The target is a cytosine permease from Roseateles sp.

Target sequence: MTGQLVADFFAGAFLANAVPHFVAGSMGRRFQTPFANPPGRGLSSPTVNVLWGFFNFVAGILLGWRVSAISLDSPVDAITFAAGMLALGLFLAHRFGAIYSPKEGATEASR

Starting binder: SPLKSLFILMYDIMPSEGGDDDDYEFDPSDYDSPEDLAGADLWDLFATLAPVSVFKALGDDDKAEAIAERHQRRMARRAAARRAAEEAQ

Predicted starting complex, target first:
Amino acid sequence: MTGQLVADFFAGAFLANAVPHFVAGSMGRRFQTPFANPPGRGLSSPTVNVLWGFFNFVAGILLGWRVSAISLDSPVDAITFAAGMLALGLFLAHRFGAIYSPKEGATEASR
Amino acid sequence: SPLKSLFILMYDIMPSEGGDDDDYEFDPSDYDSPEDLAGADLWDLFATLAPVSVFKALGDDDKAEAIAERHQRRMARRAAARRAAEEAQ
């Protein structure tokens, strides 16, 4: 039961992590990956981002399948899965909010 | 299986998976703060778990273990680089 909830949480988190990479890559844009140089700030190509997003998506689906096969009528499993998605999404928002939108309004005014 | 072969190919195409030398240019000063660096390390740990989980689910425990060991070596190299940078001052 406890191990199933951990799998639920990470399944949600992996799906959330897949989103920015797949979206950015499929729009032809570079985006940060954990394995670029410098790690976590460097940009990877659109193709690498699509592949990485897909990898995260598959990881989430594989863990989620384990949950679905165990208990489809468990609200705790569903809520835990949603919590994993939200937690990772907020982590990414905080991290990339700091990277892309620093508190330096004067910079935009000077061009 | 064809599915396992596909995921091995996809994982091996990504540029940072070429070997132990991937972090030669690691420089702590590339980060805005210790919190920024810690966030990058945490994201790296999480991102390592995705391929580990995939290859474990596909029955390739050797590939999954290799990925986890590469992550550990990568973190050790970054810690050493931070220490060396401090000693160079």

All structures and binding effects here are computational predictions, with no experimental measurements behind them.

## Mutant 1: M10F

The binder's Met10, in helix 1, rests against the target's Leu51, Phe54 and Phe55. What happens with an aromatic ring there?

Prediction: M10F is expected to be neutral, so the starting sequence remains the working design. The ring keeps target Leu51 and Phe55 but misses Phe54, apparently offering no advantage over methionine.

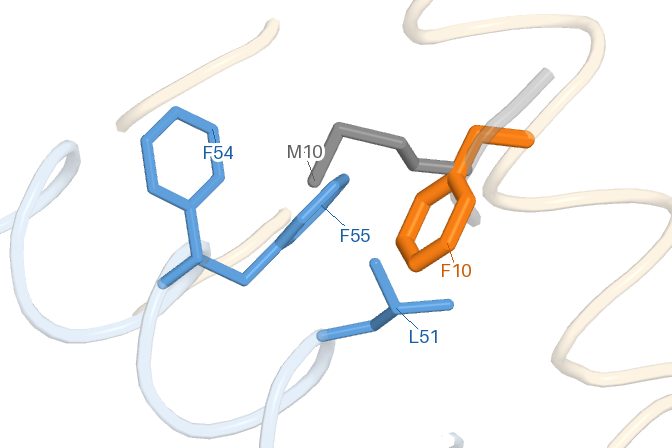
M10F, with the old side chain in gray, the new one in orange, and target Leu51, Phe54 and Phe55 in blue. Each close-up shows one of several predicted models, with close polar atoms joined by dashes; the text counts only contacts that most of the models share.

## Mutant 2: S53I

In helix 2, binder Ser53 only grazes target Phe14 and Leu63. How does isoleucine compare?

Prediction: S53I comes out ahead and joins the working design. Isoleucine settles against target Phe14, Ala59 and Leu63, probably covering a greasy patch that small, polar serine leaves open.

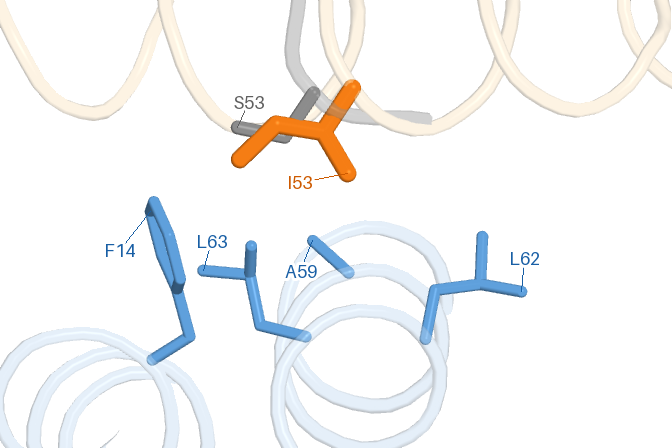
S53I beside target Phe14, Ala59, Leu62 and Leu63.

## Mutant 3: F55Q

The binder's Phe55 meets the target's own Phe55. What does polar glutamine do in its place?

Prediction: This mutant is expected to be a much weaker binder and is dropped. The glutamine cannot be placed reliably, so lost aromatic packing is only a tentative explanation.

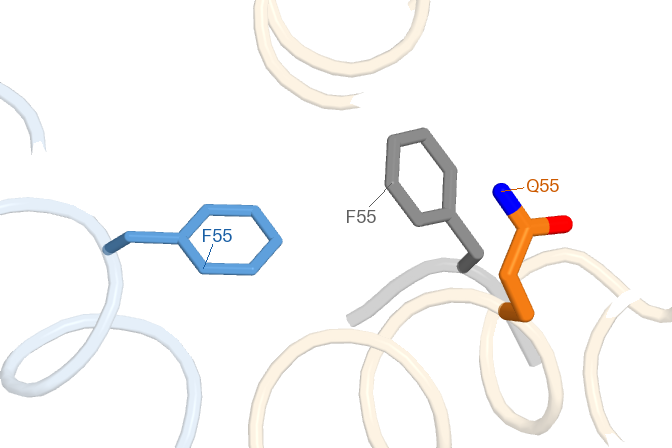
F55Q on the binder, with the target's Phe55.

## Mutant 4: Y31I

Tyr31, in a binder loop, lies against target Pro38 and Arg41 and hydrogen-bonds to the Pro39 backbone. How does isoleucine fare?

Prediction: Y31I comes out behind and is set aside. Isoleucine just brushes target Arg41, and its side chain cannot form a hydrogen bond, which may explain the decline. Binder Trp43 also loses its hydrogen bond to target Asn17.

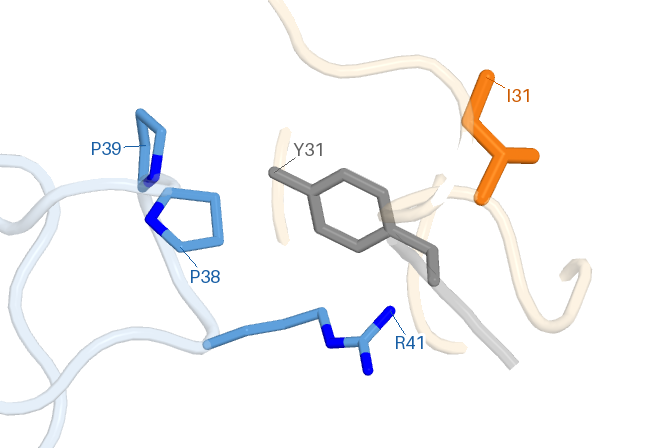
Y31I near target Pro38, Pro39 and Arg41.

## Mutant 5: D32E

Binder Asp32 forms a salt bridge with target Arg41. Does the length of the acid matter?

Prediction: The mutation is expected to be harmless, and Asp32 stays. Glutamate preserves the bridge and adds some packing against the same arginine, suggesting that charge matters more than reach.

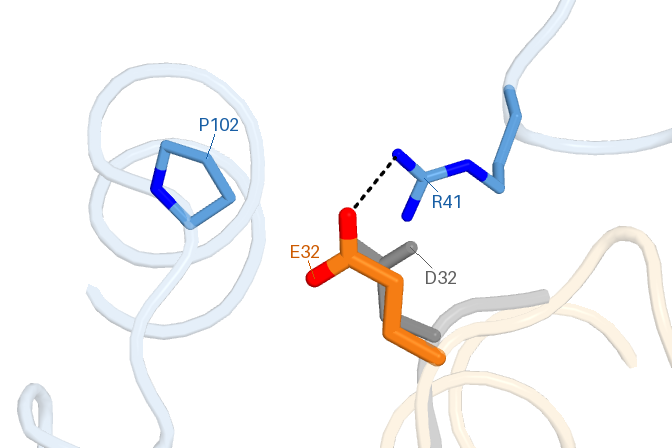
D32E with target Arg41 and Pro102.

## Mutant 6: G18D

Binder Gly18, in helix 1, skims target Phe35, Ala36 and Asn37. What if it gains an acidic side chain?

Prediction: G18D is expected to be deleterious and is not kept. Aspartate finds no lasting partner, while binder Tyr11 and Pro15 lose touch with target Phe35. Glycine may allow a closer approach to this target loop.

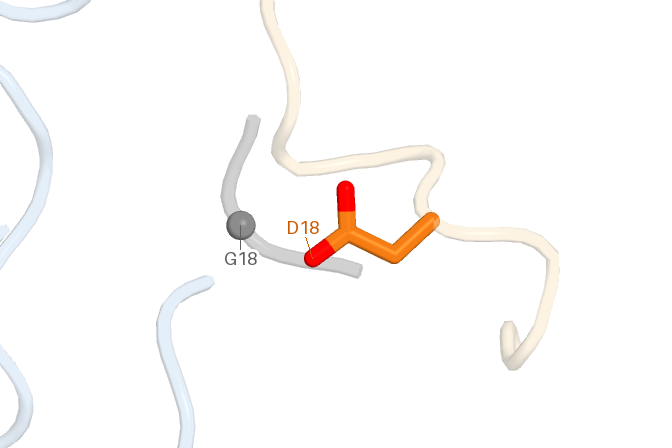
G18D, with the old binder overlaid on the new pose and no target residue near enough to draw.

## Mutant 7: Y31H

Back at binder Tyr31, which touches target Pro38, Pro39 and Arg41, what does histidine do?

Prediction: Y31H comes out level, leaving the working design unchanged. Histidine retains the hydrogen bond to the target's Pro39 backbone and the packing with Arg41. Together with Y31I, this suggests that the position suits a ring able to donate a hydrogen bond.

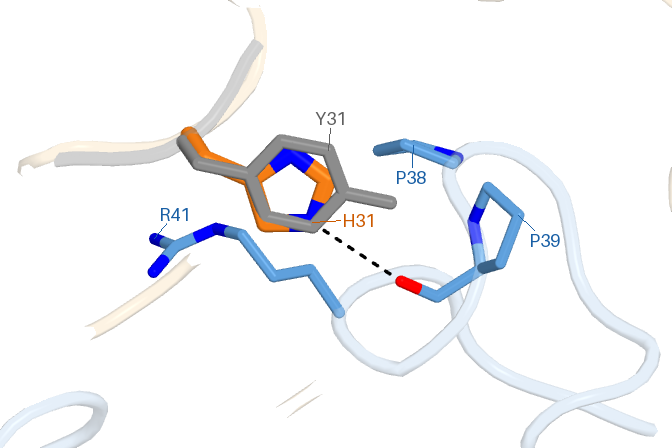
Y31H alongside target Pro38, Pro39 and Arg41.

## Mutant 8: M10Y

Binder Met10 still sits among target Leu51, Phe54 and Phe55. What about tyrosine?

Prediction: A weaker binder is expected, so methionine stays. Tyrosine contacts target Leu51 and Phe55 and hydrogen-bonds to the Leu51 backbone. Since phenylalanine is tolerated, placing a hydroxyl in these oily surroundings may cost more than the bond repays.

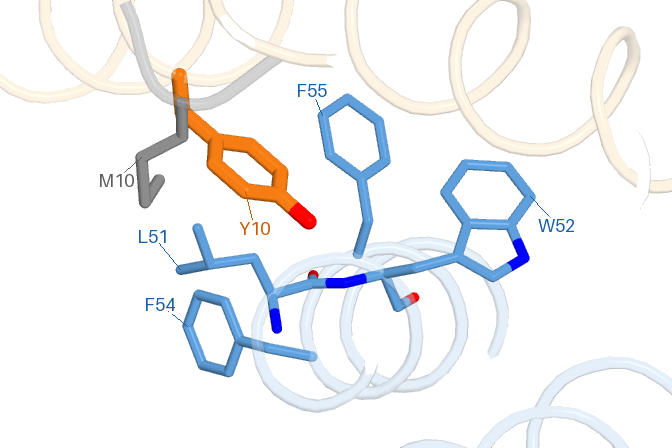
M10Y among target Leu51, Trp52, Phe54 and Phe55.

## Mutant 9: F7M

The binder's Phe7, in helix 1, leans on target Phe54, Phe55 and Val58. How does flexible methionine compare?

Prediction: F7M is expected to be harmful and is discarded. Methionine reaches target Phe55 and Val58 but not Phe54, so the broad ring probably covers this surface better.

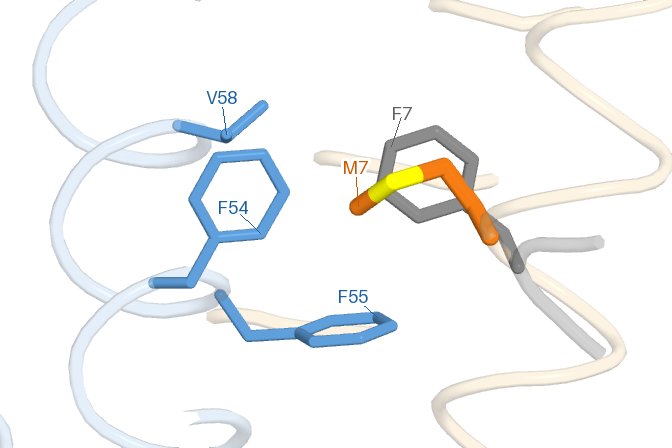
F7M with target Phe54, Phe55 and Val58.

## Mutant 10: Y24R

Binder Tyr24, a loop residue, lies along target Asn37, Pro38 and Pro39. What follows from swapping in arginine?

Prediction: The mutant comes out even and is not carried forward. Arginine makes no persistent contact with the target, which implies that the tyrosine's packing contributes little.

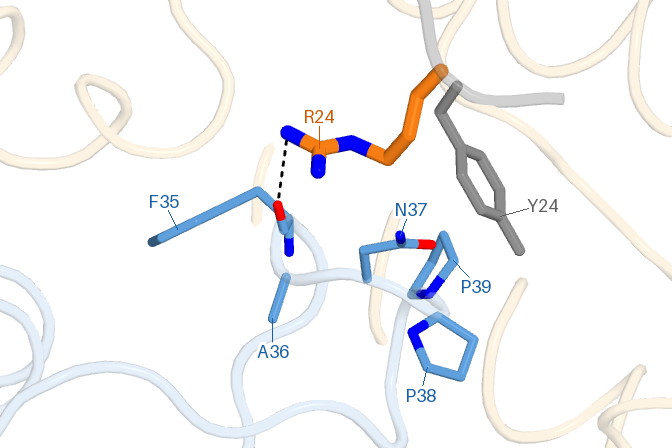
Y24R near target Phe35, Ala36, Asn37, Pro38 and Pro39.

## Mutant 11: L42N

Leu42, in the binder's helix 2, touches target Phe91. What is the effect of polar asparagine?

Prediction: L42N is expected to be neutral, and leucine remains. Asparagine has no stable target contact, but binder Trp43 picks up target Phe91, perhaps compensating.

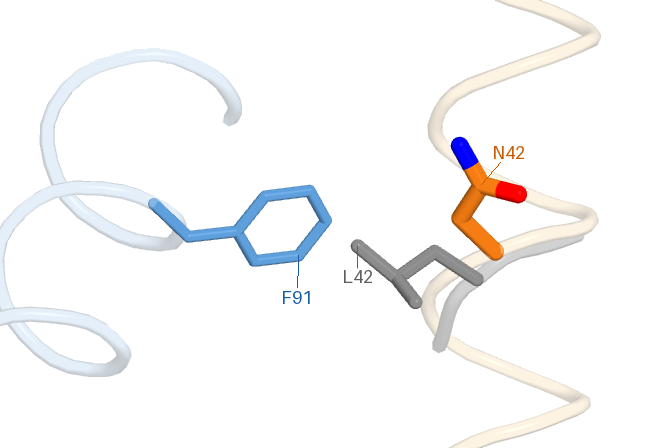
L42N beside target Phe91.

## Mutant 12: V54W

Binder Val54, in helix 2, nestles against target Phe55, Val58 and Ala59. How does a much larger side chain fare?

Prediction: V54W falls behind the working design and is dropped. Tryptophan contacts target Val58 and Leu62, giving up Phe55 and Ala59, and binder Phe7 loses target Phe54. The ring is probably too bulky for valine's niche.

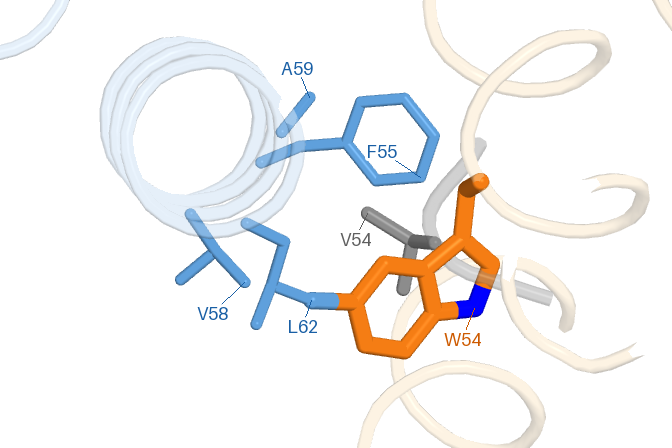
V54W among target Phe55, Val58, Ala59 and Leu62.

## Mutant 13: W43E

Binder Trp43, in helix 2, hydrogen-bonds to target Asn17 and touches His21, Gln32, Thr33, Pro34, Gly40, Leu92 and Phe96. What happens when glutamate replaces it?

Prediction: W43E is expected to be beneficial and joins S53I in the working design. Glutamate trades those contacts for packing and a salt bridge with target Arg95. Pairing with that positive charge may suit this site better than inserting a large ring.

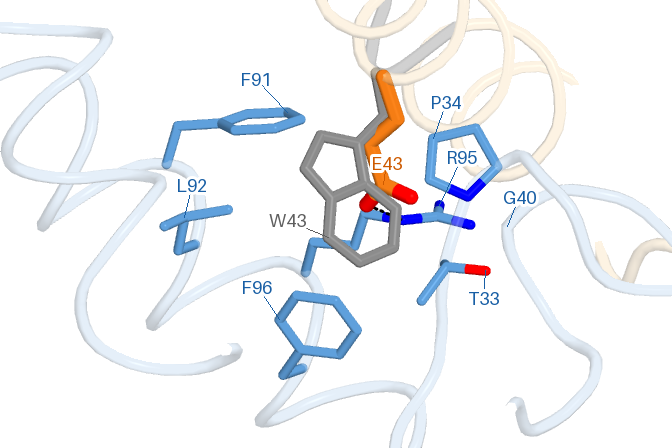
W43E with target Thr33, Pro34, Gly40, Phe91, Leu92, Arg95 and Phe96.

## Mutant 14: D44E

Next door, binder Asp44 makes only glancing contact with target Pro34. What does an extra methylene do?

Prediction: D44E comes out ahead and is added to the working design. Glutamate merely brushes target Pro34 and Pro39, while binder Glu43 shifts its packing from target Arg95 to Pro34 and keeps its salt bridge. These contacts do not clearly explain the gain.

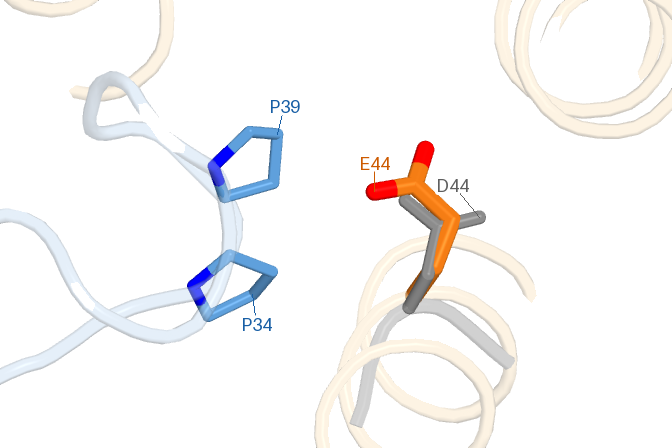
D44E near target Pro34 and Pro39.

## Mutant 15: A40S

Binder Ala40, also in helix 2, lightly touches target Pro39, Gly40 and Arg95. Does adding a hydroxyl matter?

Prediction: A40S is expected to be strongly deleterious, so alanine stays. Serine still grazes target Pro39 and Arg95, and the modest contact changes leave so large an effect unexplained.

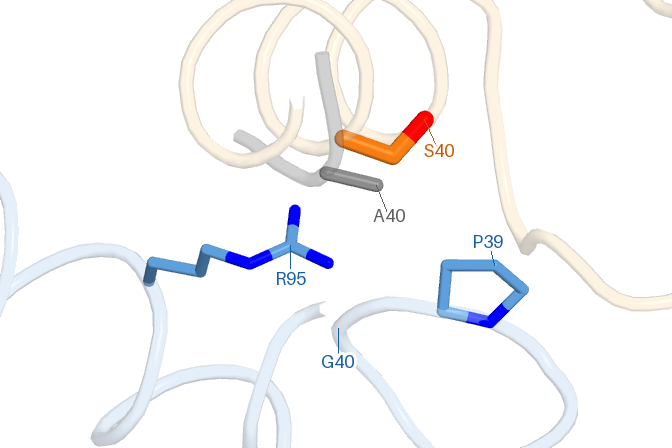
A40S beside target Pro39, Gly40 and Arg95.

## Mutant 16: E69R

Glu69, in the binder's helix 3, has no consistent target contact. What does reversing its charge do?

Prediction: The reversal is expected to be harmless but is not adopted. Arginine likewise finds no partner, presumably because the position lies outside the interface.

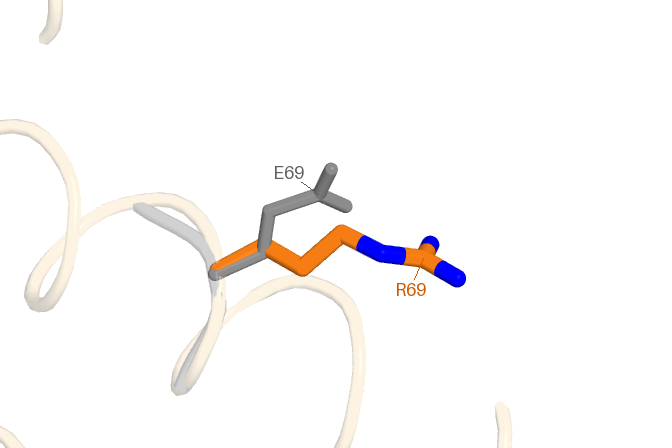
E69R, with no target residue close enough to show.

## Mutant 17: P51F

Binder Pro51, in helix 2, fits against target Trp52 and Phe55. How does phenylalanine fare between these rings?

Prediction: P51F comes out far behind and is discarded. It keeps those partners and adds target Phe35, but binder Met10, Tyr11 and Ile13 lose target Phe54, Phe55 and Leu51, respectively. The extra bulk may be prying helix 1 away.

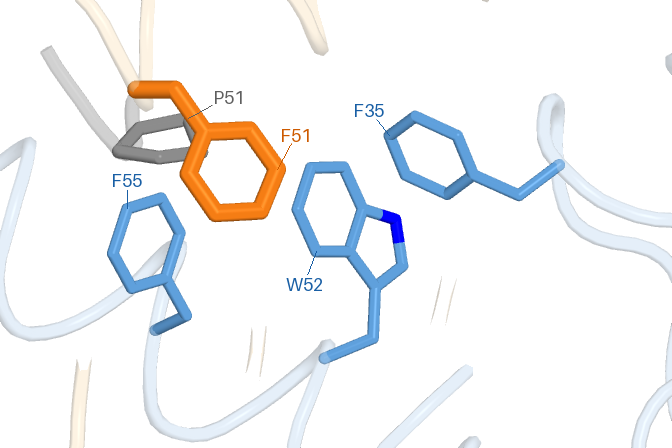
P51F among target Phe35, Trp52 and Phe55.

## Mutant 18: E17D

Binder Glu17, in helix 1, hydrogen-bonds to the side chain and backbone of target Ser45 and rests on Val48. What if the acid is shorter?

Prediction: This mutant is expected to be a weaker binder, and Glu17 is retained. Aspartate holds none of those contacts, most likely for lack of reach.

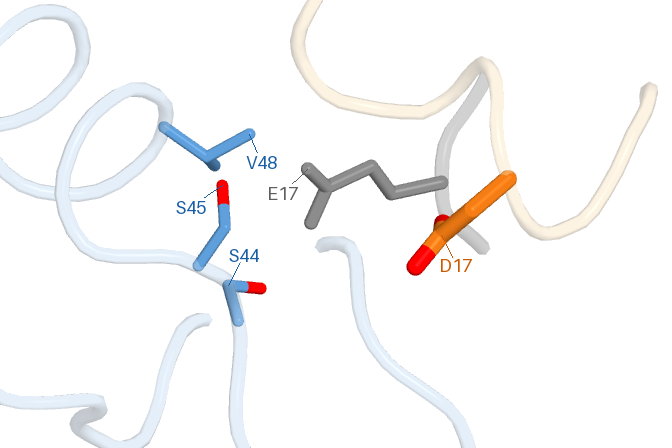
E17D near target Ser44, Ser45 and Val48.

## Mutant 19: L42F

Binder Leu42 lies against target Phe91. What does an aromatic replacement change?

Prediction: L42F comes out level, so leucine stays. Phenylalanine touches target Leu88 as well as Phe91. With asparagine also neutral in an earlier working design, this position appears permissive.

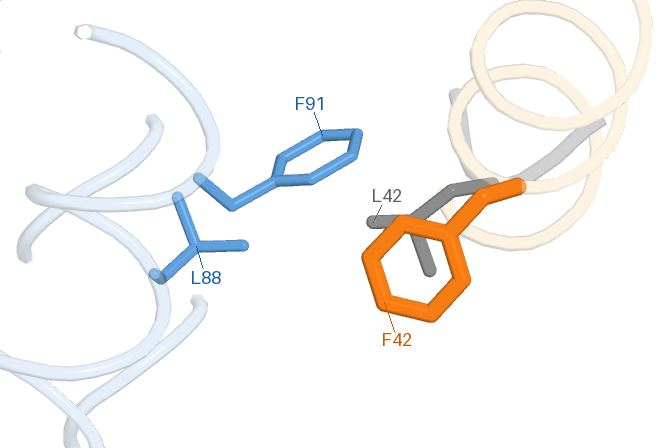
L42F with target Leu88 and Phe91.

## The resulting design

The best design overall is S53I+W43E+D44E. It comes out far ahead of the starting binder in the prediction, and its interface is modelled with confidence.

Final binder: SPLKSLFILMYDIMPSEGGDDDDYEFDPSDYDSPEDLAGADLEELFATLAPVIVFKALGDDDKAEAIAERHQRRMARRAAARRAAEEAQ

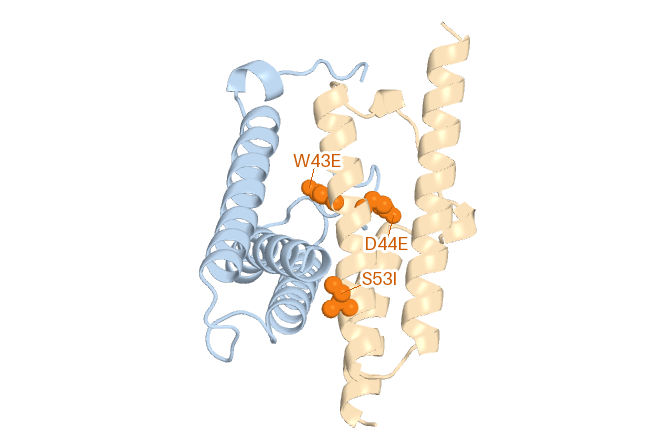
The whole final complex, with the target in pale blue, the binder in pale orange and the S53I+W43E+D44E side chains as orange spheres.

## What this target wants

The predictions favor a well-fitted hydrophobic face against target Phe14 and the helix spanning Leu51 to Leu62. On the binder, that means aromatic rings at 7 and 55, methionine or phenylalanine at 10, isoleucine at 53, and compact residues at 51 and 54. Binder Met14 and Phe46 also pack broadly, though no mutant tests them.

Around that face, they favor specific polar partners on the binder: an acid at 32 for target Arg41, glutamate at 43 for target Arg95, glutamate at 17 for target Ser45, and a hydrogen-bonding ring at 31 for the target's Pro39 backbone. Glutamate is also preferred at binder position 44, for unclear reasons, while 24, 42 and 69 tolerate the mutations tried.

The predictions argue against large rings at binder positions 51 and 54, glutamine at 55, tyrosine at 10, and shortening Glu17. They also favor leaving the binder's Gly18 and Ala40 alone, since even a residue that hardly meets the target can be sensitive to change.